Editing a minibinder against a pentapeptide repeat-containing protein

The target, a pentapeptide repeat-containing protein from Arachidicoccus: MSEKIILDQQFEYLSQQSQGWPSEVNEFENCMFSNCNFKEADFSTLKFYECRFENCDLSLAKVEQTIFQQVQFEGCKLSGVLFDSCHPFALEISFADSKLDHSSFYALKMSKANFLNCSLRGVDFTGAQLKDARFTGSDLWEAKFDHTLLQKADFSGAIHYQINPEQNQIKGAVFSRDGLEGLLSIYQIKIVS

The starting binder, 63 residues long: MTEEEKRENAILELKIMLQYLARQIKRGGKIDFKSIIEEIEFYVKILEFLGEDLKELIEEVEK

All structures and outcomes here were predicted by computation, and none was measured.

The site was mostly target loops, with the binder's first helix lying across them. Binder L12 rested against target K39, E40, S59 and L60, I16 against target L60, S79 and H102, and Y20 against target H102 and G122. Salt bridges flanked this patch. At one end, binder E13 and K15 paired with target K77 and E40, respectively. At the other, binder R23 paired with target D84, and R27 with target D84 and D124. Each mutant was made from the best design so far, the working design.

Versus the working design, the L12N+Y20F mutant was predicted to be a far weaker binder. It could not be placed reliably on the target. Asparagine put a polar amide where leucine had packed against target L60, while phenylalanine kept the ring that had met target H102 but lacked the hydroxyl. Their effects could not be separated.

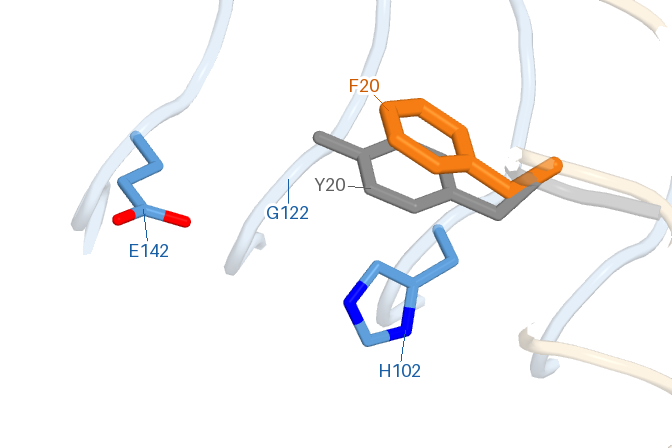
Y20F laid onto the earlier pose, with the old side chain gray, the new one orange, and target H102, G122 and E142 blue. Only one of the repeated predictions is pictured each time, with dashes for its possible hydrogen bonds; some don't hold up in repeat predictions, and the text doesn't count them.

For K15E+M17A+K30Y, the result was a large loss in predicted binding, with no dependable pose. The edits reversed the charge facing target E40, trimmed the methionine lying on target H102, and changed a loop residue that had no steady contact.

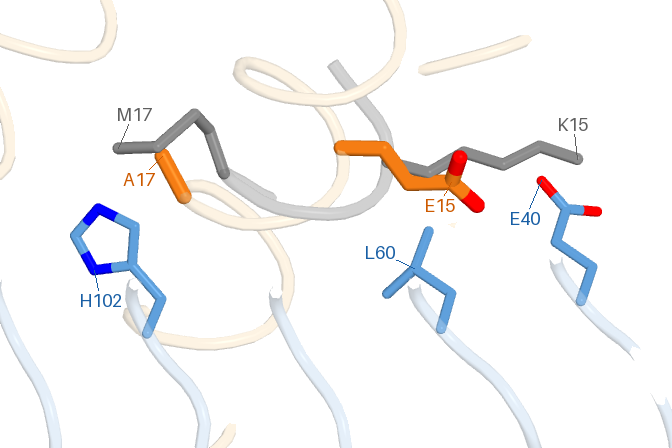
K15E and M17A, with target E40, L60 and H102.

Next came L12F, and modelled binding was greatly diminished by it. No convincing complex emerged. Phenylalanine is also hydrophobic, so the likely trouble was size or shape: a rigid ring may not fit where leucine nestled among target K39, E40, S59 and L60.

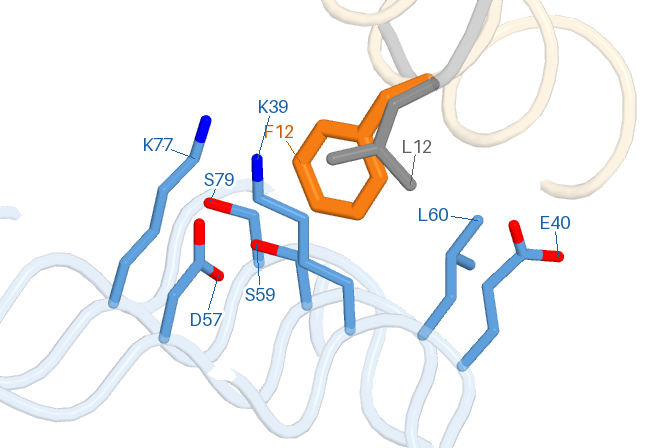
L12F laid onto the earlier pose, near target K39, E40, S59 and L60.

For E13I+R27H, the prediction was much weakened binding, and the binder's position became uncertain. Isoleucine cannot form a salt bridge with target K77. Histidine, shorter and mostly neutral, is a poor substitute for an arginine that lay on target Y106 and reached D84 and D124. Either loss could have mattered.

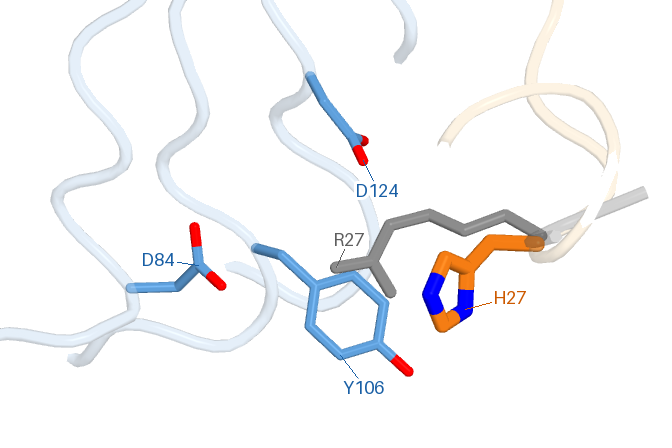
R27H laid onto the earlier pose, with target D84, Y106 and D124.

With K15E alone, the predicted interaction was severely undermined, leaving no reliable pose. Lysine had lain against target L60 and paired with target E40, which a glutamate would probably repel. This edit was enough to account for the earlier loss with K15E+M17A+K30Y, though that did not clear its companions.

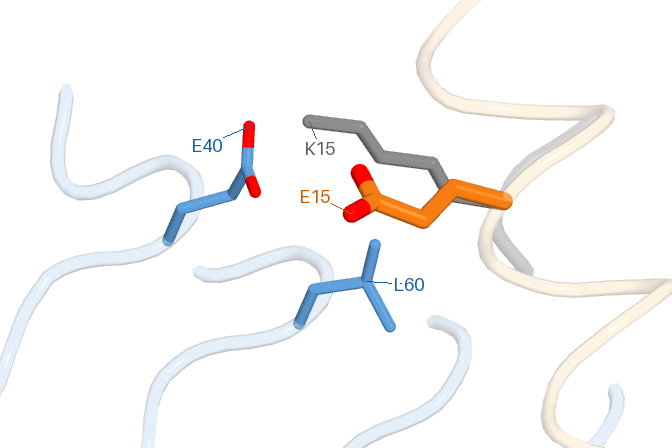
K15E laid onto the earlier pose, with target E40 and L60.

Compared with the working design, I16H+M17H+Q19H was expected to bind far more weakly. Its placement was unresolved. Polar rings replaced two hydrophobic side chains touching target H102, along with a glutamine that met target L82 and hydrogen-bonded to the backbone of target G80. Both packing and hydrogen bonding may have suffered.

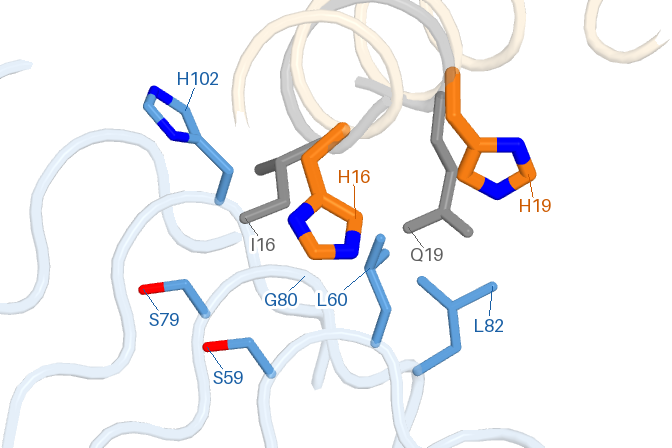
I16H and Q19H laid onto the earlier pose, near target L60, S79, G80, L82 and H102.

The result for I16R+M17N+Y20M was a large predicted loss, again without a settled pose. All three original residues had packed around target H102. Introducing a charge and an amide while removing an aromatic ring plausibly dismantled that cluster.

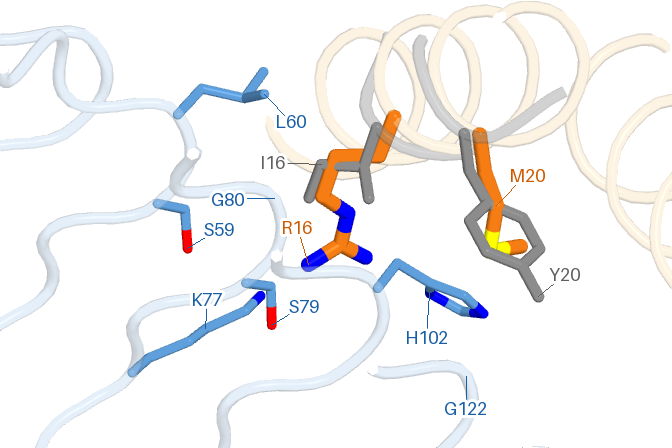
I16R and Y20M laid onto the earlier pose, near target L60, S79, H102 and G122.

When E13R+K15I+D32P was examined, computed binding was essentially unaffected, and the edits were not kept. The salt bridges to target K77 and E40 disappeared, and R13 only grazed target S79 and H102. However, I15 still packed against target L60, and P32 replaced a like-charge encounter with target E142 by a packing contact. Hydrogen bonds also shifted elsewhere, so gains may have offset losses. Position 15 could apparently do without its positive charge, at least in this company.

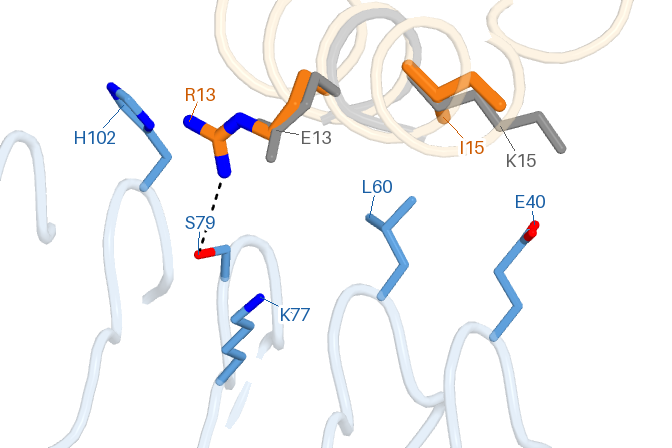
K15I and E13R, with target E40, L60, K77, S79 and H102.

For I16W+S35R, the prediction was sharply weakened binding, with no trustworthy pose. Tryptophan may have been too bulky for isoleucine's place among target L60, S79 and H102. S35, on the second helix, had only brushed target E142, but an effect of the arginine could not be excluded.

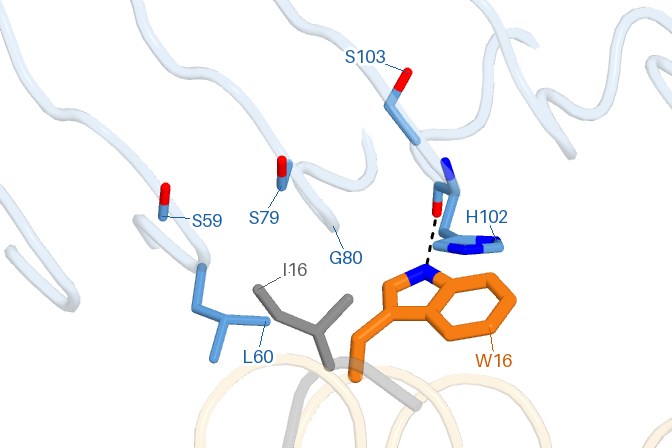
I16W, near target L60, S79 and H102.

With Y20H, the modelled interaction was largely undisturbed, and the working design kept its tyrosine. Histidine still lay against target H102 but no longer against G122, suggesting that a smaller ring supplied most of the useful packing.

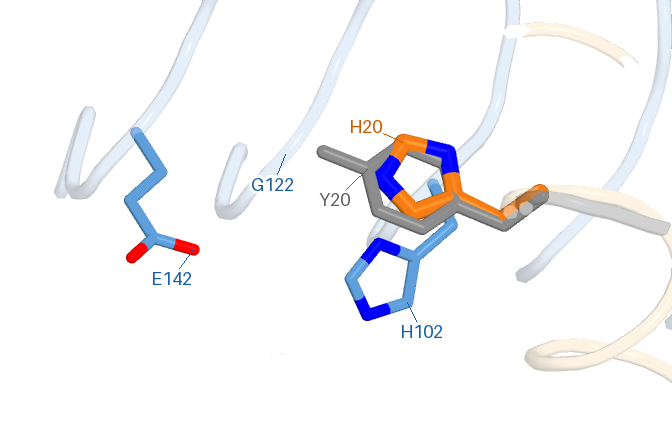
Y20H, with target H102, G122 and E142.

Versus the working design, L12S+Y20D+S35G was predicted to be the weaker binder. It had no well-defined pose. Short polar side chains replaced the leucine on target L60 and the ring on target H102, and glycine may also have loosened the second helix.

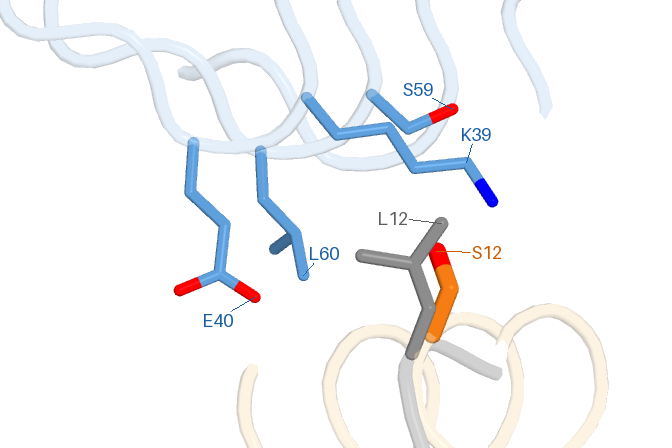
L12S, with target K39, E40, S59 and L60.

For R23Y, the result was a gain in predicted binding, and this mutant became the working design. Tyrosine gave up the salt bridge to target D84 but kept the packing on target L82 and the hydrogen bond to S104. It added packing against target S104 and D124 and a hydrogen bond to D124. Elsewhere, binder Y20 gained a hydrogen bond to the backbone of target G122, and L12 lost touch with target E40. A ring tipped with a hydroxyl seemed to suit this partly greasy, partly polar surface.

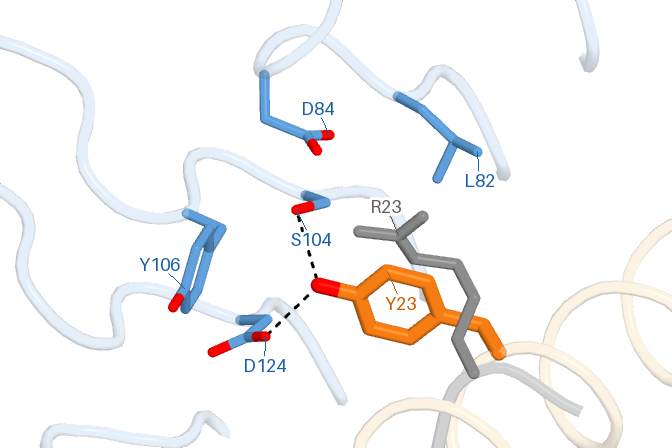
R23Y, with target L82, D84, S104, Y106 and D124.

Next was M17R+L54T, which enhanced modelled binding, and both edits were carried forward. Arginine lay against target H102 as methionine had, while position 54, on the third helix, made no steady contact before or after. These contacts did not explain the gain. Nearby, binder Y23 shifted from target D124 to D84, and Q24 picked up a hydrogen bond to target D124, but neither edit could be credited alone.

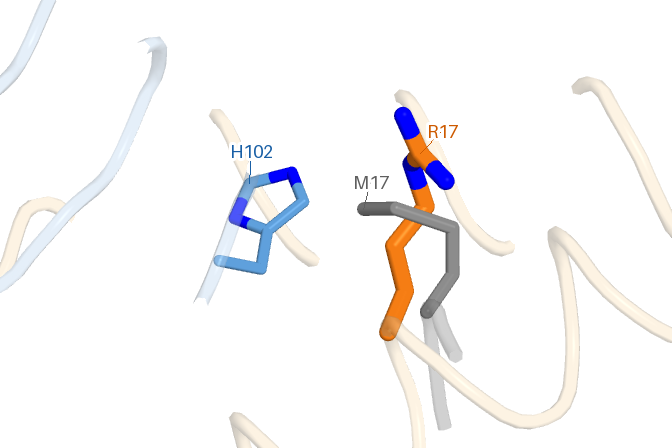
M17R, with target H102.

For K30Q, predicted binding was about unchanged, and the edit was dropped. By now this loop residue hydrogen-bonded to target K144 through its backbone. Glutamine did the same, presumably because that bond did not involve the side chain.

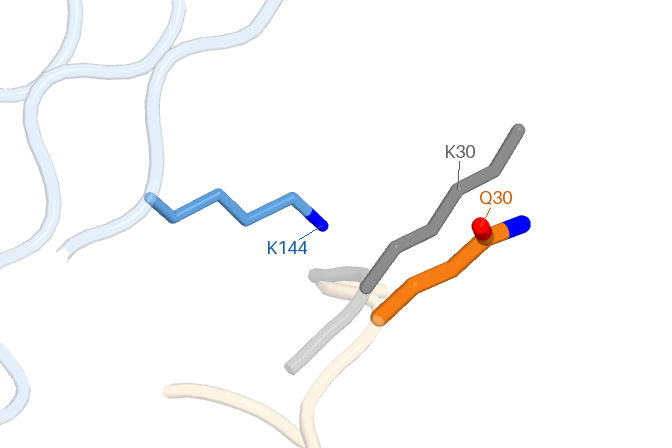
K30Q, with target K144.

With L12E+K30Q+I36V, the computed interaction was undermined. E12 formed salt bridges to target K39 and K77, but it surrendered leucine's packing and sat near the negative target D57. Q30 lost the backbone bond to target K144, and the shorter V36, on the second helix, scarcely reached target H102, where isoleucine had packed. Since K30Q alone had been neutral, the other edits were the likelier causes.

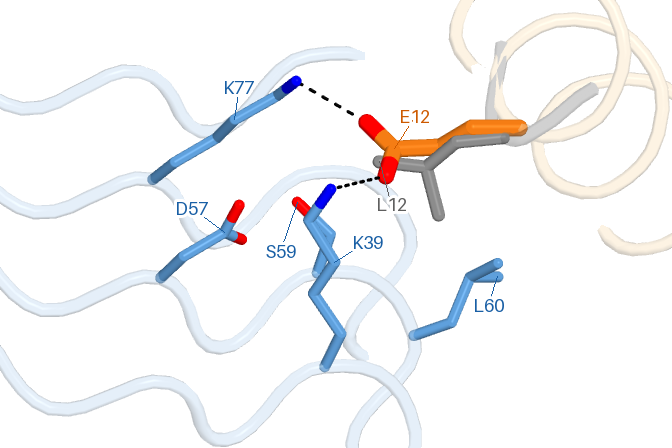
L12E, with target K39, D57, S59, L60 and K77.

Against the working design, N9Y+I25K+D32N was predicted to be the stronger binder, and all three edits were kept. In the binder's loop, D32 had held a negative charge near target E142, whereas the similarly sized, neutral asparagine packed against that glutamate and hydrogen-bonded to it. Y9 made only a glancing new contact with target K99, and position 25 still had no steady partner. Binder Y20 also gained a hydrogen bond to the backbone of target D124. Relief of repulsion was the simplest reading, although D32N was never tried alone.

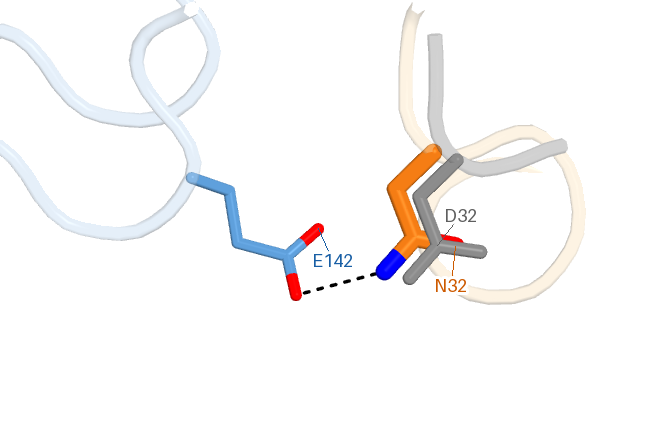
D32N, with target E142.

For I16N+R17Y, the result was a large loss in predicted binding, and the binder could no longer be placed with confidence. Asparagine removed hydrophobic surface that had met target L60, S79 and H102, while tyrosine replaced a flexible chain on H102 with a rigid ring. Every mutant that altered I16 fared far worse, which suggested that it mattered, though each carried other edits.

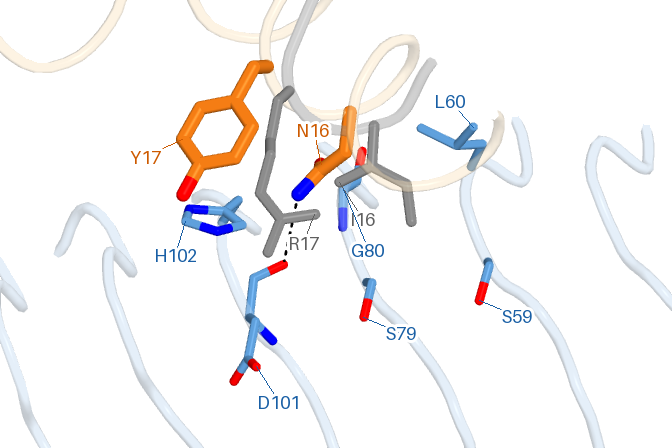
I16N and R17Y, near target L60, S79, D101 and H102.

The best design overall, predicted to bind far better than the start, carried N9Y+M17R+R23Y+I25K+D32N+L54T: MTEEEKREYAILELKIRLQYLAYQKKRGGKINFKSIIEEIEFYVKILEFLGEDTKELIEEVEK

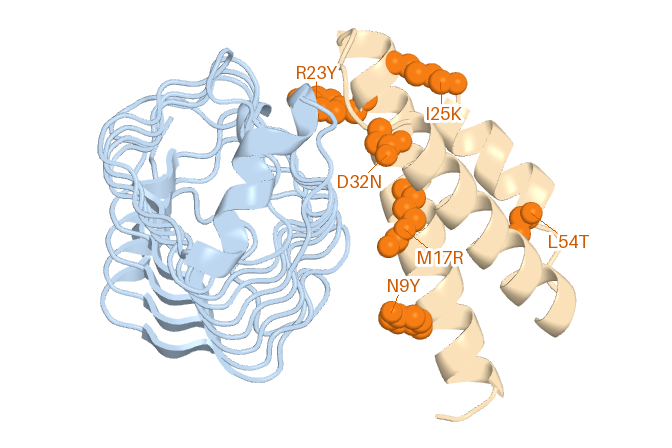
The whole final complex, with the target pale blue, the binder pale orange, and side chains that differ from the start as orange spheres.

The predictions favored a first helix with medium-sized aliphatic residues at 12 and 16: leucine against target K39 and S59, and isoleucine among target L60, S79 and H102. Binder R17, a ring at 20 and I36 also packed around target H102. Tyrosine at 23, packing on target L82 and hydrogen-bonding to target D84 and S104, gave the only gain traced to a single edit. Around these, the best design paired K15 with target E40, E13 with target K99, Q19 with the backbone of target G80, Q24 and R27 with target D124, and a neutral N32 with target E142. The predictions argued against an acid at 15 or phenylalanine at 12. Less directly, because those edits came in groups, they also disfavored polar residues at 12, polar or bulky ones at 16, and giving up the charges at 13 and 27 together.